# A minibinder on the helical surface of 4a-hydroxytetrahydrobiopterin dehydratase

The surface covered by this binder is mostly helical, a patch of alanine, leucine and isoleucine side chains bordered by lysines. It belongs to 4a-hydroxytetrahydrobiopterin dehydratase from a Flavobacteriaceae bacterium, and an 88-residue minibinder meets it with two helices and a loop.

Target sequence: MSDLNQLEIKELTKTLNPVWGIKGEILKCEFKFQDYLTTMKFVNAVAKLANKKNHHPTMIVGFDKVQVQLTTHDKGNKITQKDFELAKAIDKTALIM

Starting binder: SEKLRELYEEILDEPMEDVEEGGRKYKRLVVEIPEEFADKLFSVLKDVLIVLFGTDENGDYEIEAESKKLDNGNYQISFYAYPKEEEQ

In silico complex, binder last:
């Protein structure tokens, strides 16, 4: 996996829900749900996506919201293609919730 | 809807099946979906599986998807992952 340049990051970000943002080397987004059980179903679905991809986000789980944080540790904590791929799958998953 | 969420989560829990035909190996996922959810799940799952399984630590994969209406009114949705460069 090679490093992404700024143009590639800009293009990949366009493919995501516009609420996704980048701070430092972390791609993150906050998702909100109707209640705690739906929130936890989303968390579980994301966990399954992460295992299938073998790439795991940090998730901060609240009562009715989840902040998802993505970076790639084995590349010196940089945003990579894997982060964007998982983010796309997470966006699609959130639409079903 | 809760039913749509349950189906999606169940499908995500399913492992892709290893298949071997004529010495070629590929992965397959086949699910049966009620008609009312088939279009939504086909679209979402296709996008998700393409981004998740198009590349892994072993190389690149070609993802193909198809759907077929069954006699009982449900849809069979099939996903296939073929390795792009399998040296023999």
């Amino acid at each position: 996996m090679s490093d992404l340049n700024q143009l590639e990051i800009k293009e990949l970000t366009k493919t995501l829900n516009p609420v996704w943002g980048i701070k430092g080397e972390i791609l993150k987004c906050e998702f909100k749900f109707q209640d705690y059980l739906t929130t936890m179903k989303f968390v579980n679905a994301v966990a399954k996506l992460a295992n299938k991809k073998n790439h795991h986000p940090t998730m901060i789980v609240g009562f009715d919201k989840v902040q998802v944080q993505l970076t790639t540790h084995d590349k010196g904590n940089k945003i990579t293609q894997k982060d964007f791929e998982l983010a796309k799958a997470i966006d699609k998953t959130a639409l079903i919730m | 809807s809760e039913k749509l969420r349950e189906l999606y989560e169940e499908i995500l829990d399913e492992p892709m099946e290893d298949v071997e035909e004529g010495g070629r190996k590929y992965k397959r996922l086949v699910v049966e979906i009620p008609e009312e959810f088939a279009d939504k799940l086909f679209s979402v799952l296709k996008d998700v599986l393409i981004v998740l399984f198009g590349t892994d630590e072993n190389g690149d994969y070609e993802i193909e998807a198809e759907s077929k209406k069954l006699d009982n009114g449900n849809y069979q949705i099939s996903f296939y992952a073929y390795p792009k460069e399998e040296e023999q």

The binder's first helix sets Leu4 and Tyr8 against target Ile96, and Leu12 against target Ala45, Lys48 and Leu49. Its second helix lays Val44, Val48, Val51 and Leu52 along a strip running from target Ile96 past Ala89 to Leu49. Binder Asp13 and Asp47 form salt bridges with target Lys48 and Lys92, respectively.

All structures and effects here are computed, not measured, each effect resting on how a structure prediction model rates the interface. Every swap is in the binder, and each mutant is made from and compared with the template, the best design up to that point.

## The end of the second helix

With Val51→Glu/Thr55→Ser, computed binding goes up. Binder Val51 rests against target Glu85 and Ala89. The glutamate keeps the backbone hydrogen bond to target Lys53 and lies against Glu85 and Lys88, where the nearby lysines may favor its charge. In the adjoining loop, Ser55 gives up the threonine's glancing contact with target Lys53, while farther away binder Arg5 trades target Ile96 for Lys41. Neither swap can be credited alone, and both enter the template.

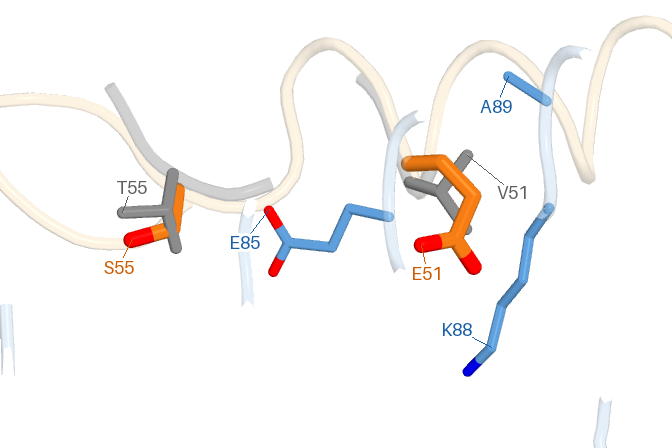
Val51→Glu/Thr55→Ser is shown with old side chains in gray, new ones in orange, and target Glu85, Lys88 and Ala89 in blue. These views use one predicted model apiece and draw its polar contacts as dashes; some don't hold up in repeat predictions, and the text doesn't count them.

## Binder position 12 and the surrounding interface

Leu12→Lys makes the modelled interface deteriorate sharply. In the template this leucine, near the end of the first helix, nestles against target Lys48 and Leu49 and makes a backbone hydrogen bond to Lys52. The mutant has no reliable placement, so its contacts cannot be read. A plausible cause is the loss of a nonpolar partner for target Leu49, compounded by a positive charge among lysines. The template keeps its leucine.

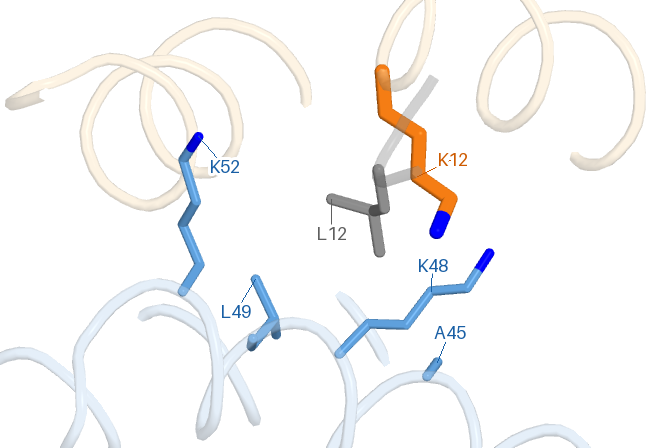
Leu12→Lys is shown beside target Ala45, Lys48, Leu49 and Lys52.

The Pro15→Phe/Leu41→Ile mutant is far less likely to bind, by the model, and is set aside. Binder Pro15, in the loop, only grazes target Lys52, and binder Leu41, in the second helix, only grazes target Ile96. Such slight contacts do not explain why the model can no longer dock the binder with confidence. Either swap might disturb the binder's own shape, since proline restrains a loop and isoleucine branches close to the backbone.

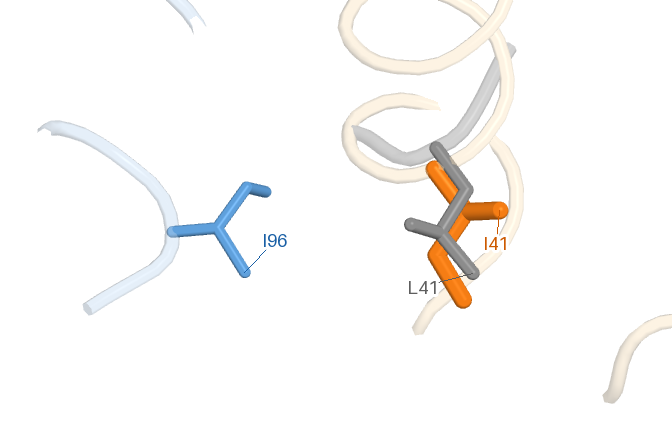
Leu41→Ile appears near target Ile96, with the mutant laid onto the template's pose.

For Glu9→Arg/Pro15→Met/Leu52→Met, computed binding goes down steeply. Binder Glu9, in the first helix, brushes target Lys41, Lys48 and Met97, while binder Leu52 sits against target Leu49, Lys52 and Lys53. No dependable arrangement emerges for the mutant. Arginine could be repelled by the lysines, methionine could fit less snugly than the branched leucine, and the loop again loses its proline. These possibilities cannot be separated, and none of the swaps is kept.

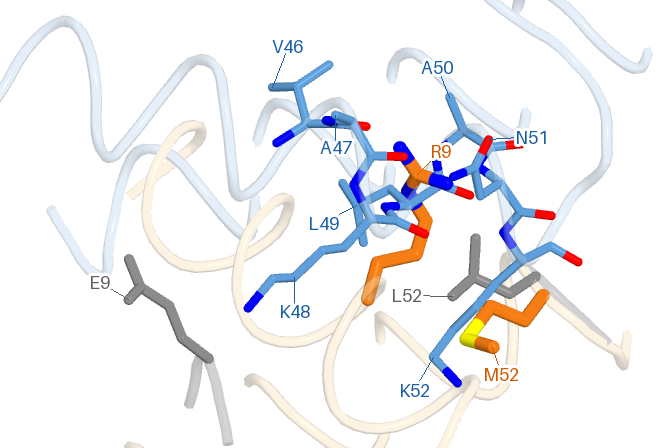
Leu52→Met and Glu9→Arg are overlaid on the template's pose beside the target stretch from Val46 to Lys52.

Leu12→Ala/Asp47→Leu leaves the binder much less likely to bind, by the model. Alanine is probably too short to cover target Lys48 and Leu49 as Leu12 does, and a leucine at position 47 of the second helix cannot replace the aspartate's salt bridge to target Lys92. Either loss could account for a complex too uncertain to interpret. The template stands.

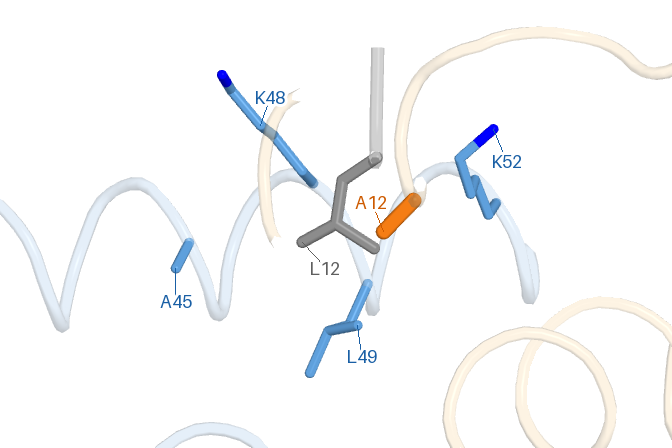
Leu12→Ala, superimposed on the template's pose, faces target Ala45, Lys48, Leu49 and Lys52.

With Leu12→Arg, computed binding goes down by a wide margin, and the swap is dropped. Arginine has ample length to reach the leucine's partners, but would bring a charged guanidinium group close to target Lys48 and Lys52. The model settles on no trustworthy position for the binder, which suggests that length is no substitute for a nonpolar tip.

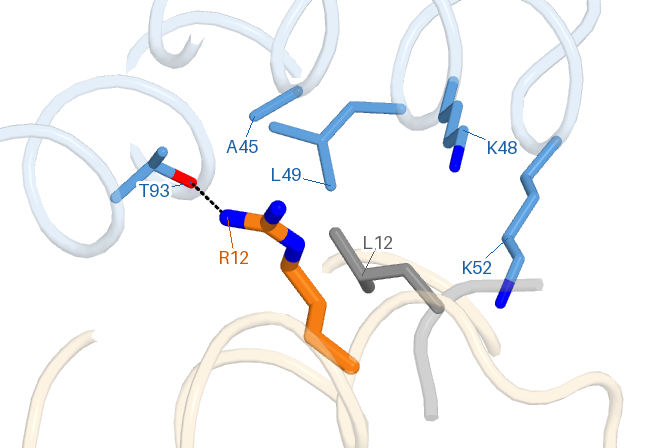
Leu12→Arg is drawn with target Ala45, Lys48, Leu49, Lys52 and Thr93.

Under Leu12→Asp, the modelled interface deteriorates severely. A negative charge might seem to suit target Lys48 and Lys52, yet this mutant also lacks a credible binding geometry. A short carboxylate is costly to strip of water and offers target Leu49 little hydrocarbon. Since charges of both signs fare badly, the position appears to depend on hydrophobic packing, and Leu12 stays.

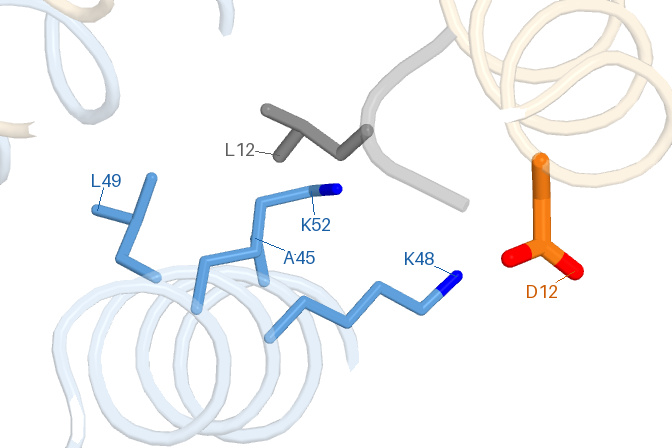
Leu12→Asp is placed on the template's pose next to target Ala45, Lys48, Leu49 and Lys52.

## Along the first helix

Leu4→Trp makes the binder less likely to bind, by the model. The tryptophan leans on target Ile96 just as the leucine does. Elsewhere, binder Glu9 gains a hydrogen bond to target Asn44, and binder Arg5 loses its contact with target Lys41. The larger ring finds no additional partner and may nudge the helix, though the contacts give no clear cause. The swap is not retained.

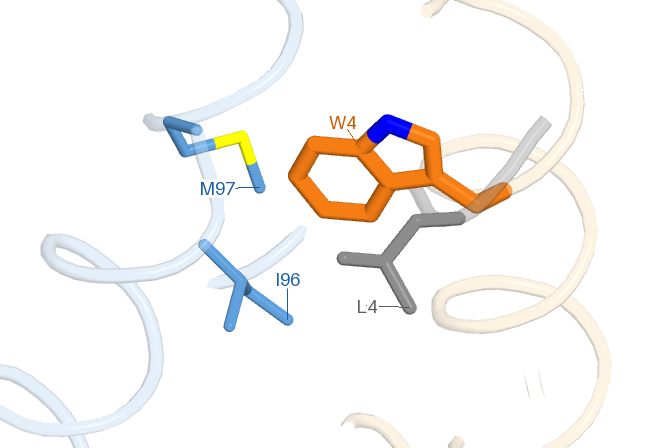
Leu4→Trp is shown with target Ile96 and Met97.

With Glu6→Ser, the modelled interface improves. The glutamate has no stable contact with the target, whereas the serine hydroxyl is well suited to the hydrogen bond that now forms with target Lys41. Other parts of the binder engage as well: Glu2 meets target Lys41, Arg5 regains target Ile96, and Lys40 hydrogen-bonds to the backbone of target Leu95. A small polar residue may let this end of the helix seat more closely. Ser6 joins the template.

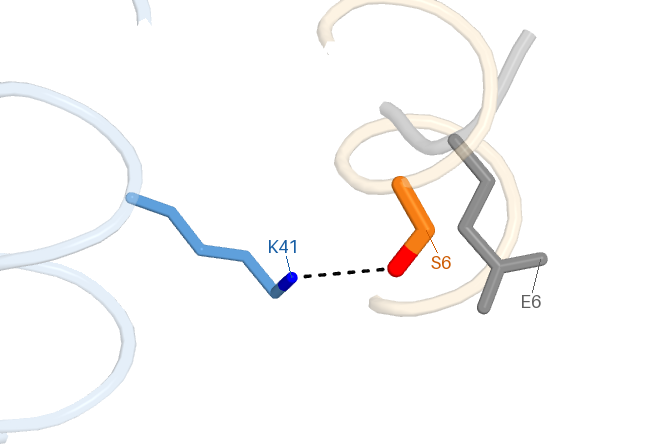
Glu6→Ser is shown beside target Lys41.

On Leu12→Gln, computed binding goes down greatly. The glutamine keeps contact with target Ala45 and Lys48, preserves the backbone hydrogen bond to Lys52 and adds one to the backbone of Ala45, but lacks the leucine's contact with target Leu49. Losses spread along the helix: binder Glu2 no longer rests on target Lys41, and hydrogen bonds vanish between binder Arg5 and target Met97 and between binder Glu9 and target Lys48. Even a neutral amide of similar size seems a poor exchange for nonpolar packing, so the template is unchanged.

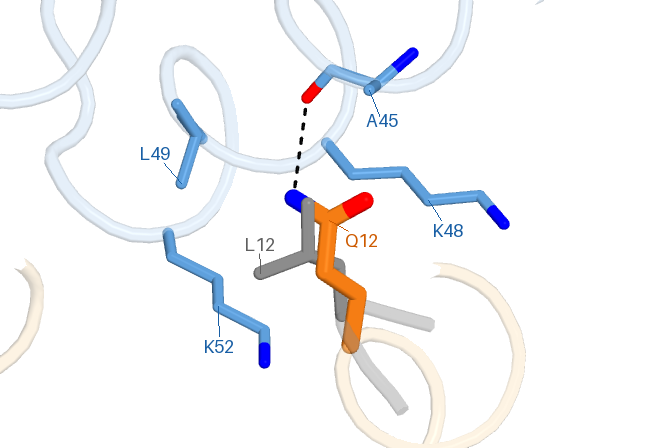
Leu12→Gln appears with target Ala45, Lys48, Leu49 and Lys52.

The Glu9→His/Val44→Asp mutant is far less likely to bind, by the model, and is discarded. In the current template, binder Glu9 forms salt bridges with target Lys41 and Lys48, while binder Val44, in the second helix, lies against target Lys92 and Ile96. The mutant cannot be positioned reliably. A mostly neutral histidine would forfeit the ion pairs, and aspartate would press a charge against isoleucine, but the share of each is unknown.

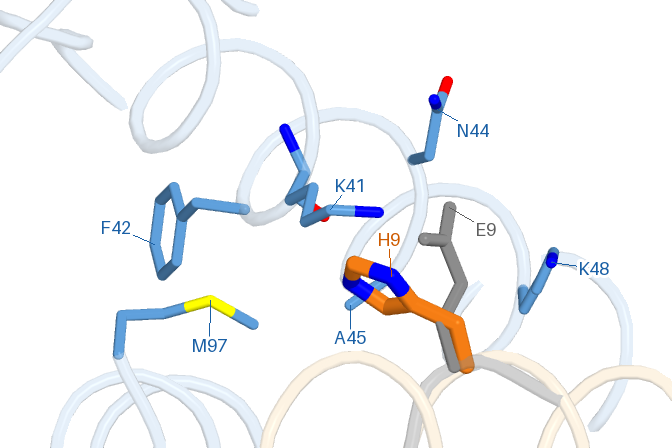
Glu9→His is laid onto the template's pose near target Lys41, Asn44, Ala45, Lys48 and Met97.

With Arg5→Ala, computed binding goes up. The arginine stretches across target Thr38, Lys41, Ile96 and Met97 and hydrogen-bonds to the backbone of Met97. Alanine touches only Met97, and binder Glu2 and Glu9 lose their salt bridges to target Lys41. The contacts therefore do not explain the gain. Removing a long, flexible cation from beside a target lysine may outweigh the losses. Ala5 is carried forward.

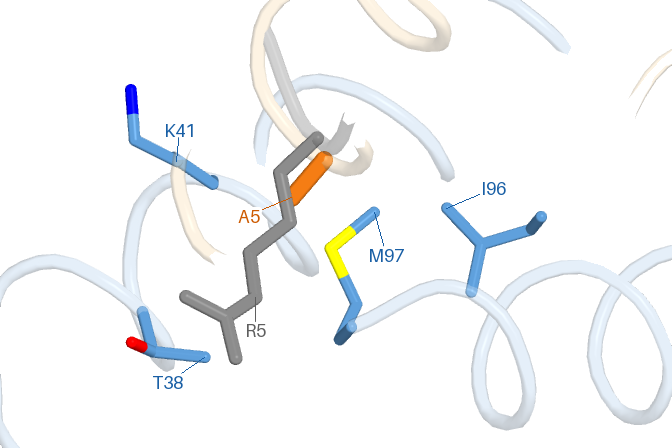
Arg5→Ala is drawn among target Thr38, Lys41, Ile96 and Met97.

## The second helix and the loop opposite the target's lysines

Asp47→Tyr causes the modelled interface to deteriorate. Both side chains lie along target Lys92, but only the aspartate forms a salt bridge with it. An aromatic ring against the lysine apparently does not repay the lost charge pairing, and the template keeps Asp47.

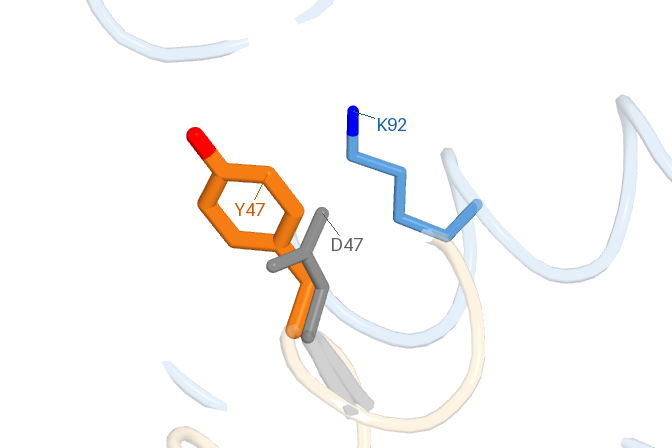
Asp47→Tyr is shown opposite target Lys92.

After Asp47→Glu, computed binding stays about level. Glutamate reproduces both the packing and the salt bridge with target Lys92, whose flexible side chain can presumably accommodate an extra methylene in its partner. Together with the tyrosine mutant, this suggests that charge matters more here than exact reach. The template remains as it is.

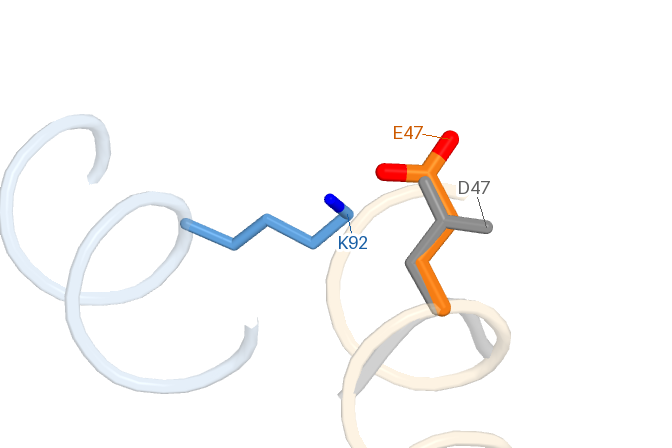
Asp47→Glu is shown opposite target Lys92.

Met16→Glu/Asp47→Glu/Leu52→Ile makes the binder more likely to bind, by the model. In the loop, Met16 has no lasting target contact, whereas Glu16 forms a salt bridge with target Lys52. Glu47 maintains the pairing with target Lys92. Binder Ile52 keeps the leucine's contacts with target Leu49, Lys52 and Lys53 and also reaches Ala89, while binder Val48 now meets target Leu49. Because Asp47→Glu alone changes little, the new ion pair and the fuller nonpolar packing are the likelier contributors. All three swaps pass into the template.

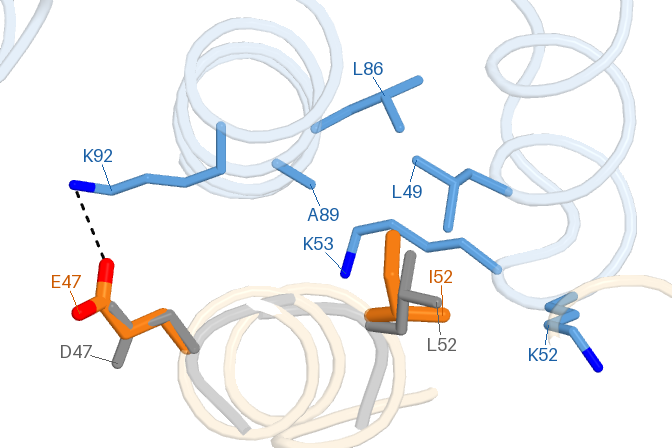
Leu52→Ile and Asp47→Glu appear with target Leu49, Lys52, Lys53, Leu86, Ala89 and Lys92.

With Glu16→Gln, computed binding goes down. Glutamine has nearly the shape of glutamate without its charge, and the salt bridge to target Lys52 dwindles to a faint contact. This single swap supports the inference that the loop's ion pair contributes in its own right. Glu16 is retained.

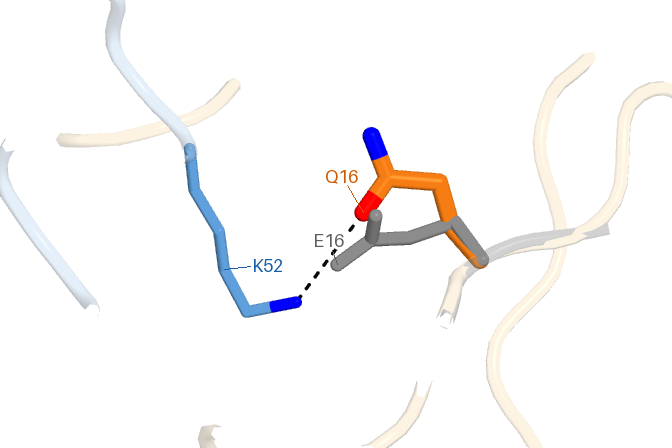
Glu16→Gln is shown next to target Lys52.

For Glu51→Val/Ile52→Ser, the modelled interface deteriorates greatly. Valine lies against target Glu85 and Ala89, without the glutamate's contact with Lys88 or its backbone hydrogen bond to Lys53. Serine only skims target Leu49 and Lys53, leaving much of the isoleucine's footprint uncovered. Binder Val48 also loses target Leu49 and Ala89, and binder Leu12 loses its backbone hydrogen bond to target Lys52. Val51 is compatible with the starting pose, so the small polar serine is the stronger suspect, although it is not tested alone. Neither swap is adopted.

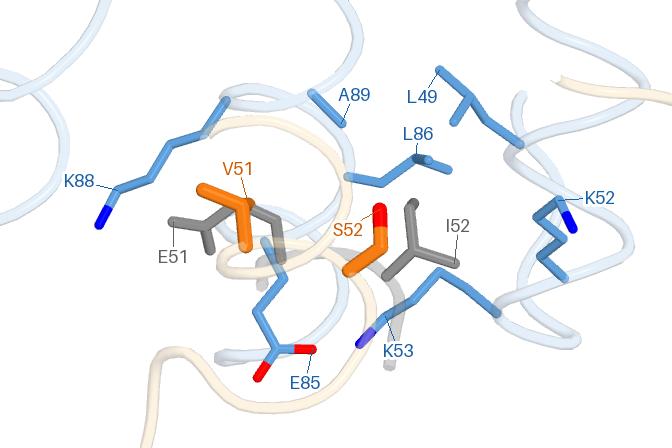
Glu51→Val/Ile52→Ser is drawn with target Leu49, Lys52, Lys53, Glu85, Lys88 and Ala89.

## The interface as a whole

The best design overall carries Arg5→Ala/Glu6→Ser/Met16→Glu/Asp47→Glu/Val51→Glu/Leu52→Ile/Thr55→Ser. By the model, it is far more likely to bind than the starting binder, and its interface is predicted with confidence.

Final binder: SEKLASLYEEILDEPEEDVEEGGRKYKRLVVEIPEEFADKLFSVLKEVLIEIFGSDENGDYEIEAESKKLDNGNYQISFYAYPKEEEQ

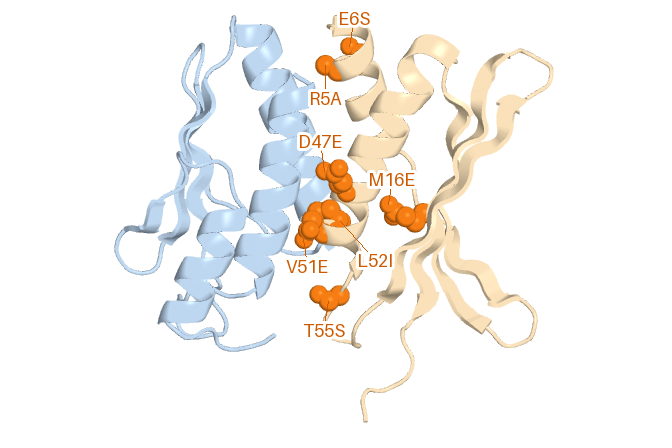
The whole final complex shows the target in pale blue and the binder in pale orange, with side chains that differ from the start as orange spheres.

The predictions favor a binder that covers the target's nonpolar patch with branched aliphatic side chains. Leu12 is the clearest case, joined around target Leu49 by Val48 and by isoleucine or leucine at binder position 52. Binder Leu4, Tyr8 and Val44 cover target Ile96, although Tyr8, like Val48, is never varied.

Around this center, the predictions favor acidic side chains within reach of the target's lysines: glutamate at binder position 16 for target Lys52, and either aspartate or glutamate at position 47 for target Lys92. Binder Glu9 and Asp13 beside target Lys48, and binder Glu51 beside target Lys88, fit the same pattern on less direct evidence. Near the start of the first helix, small residues are preferred, with alanine at position 5 and serine at 6.

The changes to avoid, by the model, are a charged or polar residue at binder position 12, tryptophan at 4, and loss of the negative charge at 16 or 47. Polar residues at 44 or 52 and replacement of Pro15 also call for caution, though each is seen only in combination with other swaps.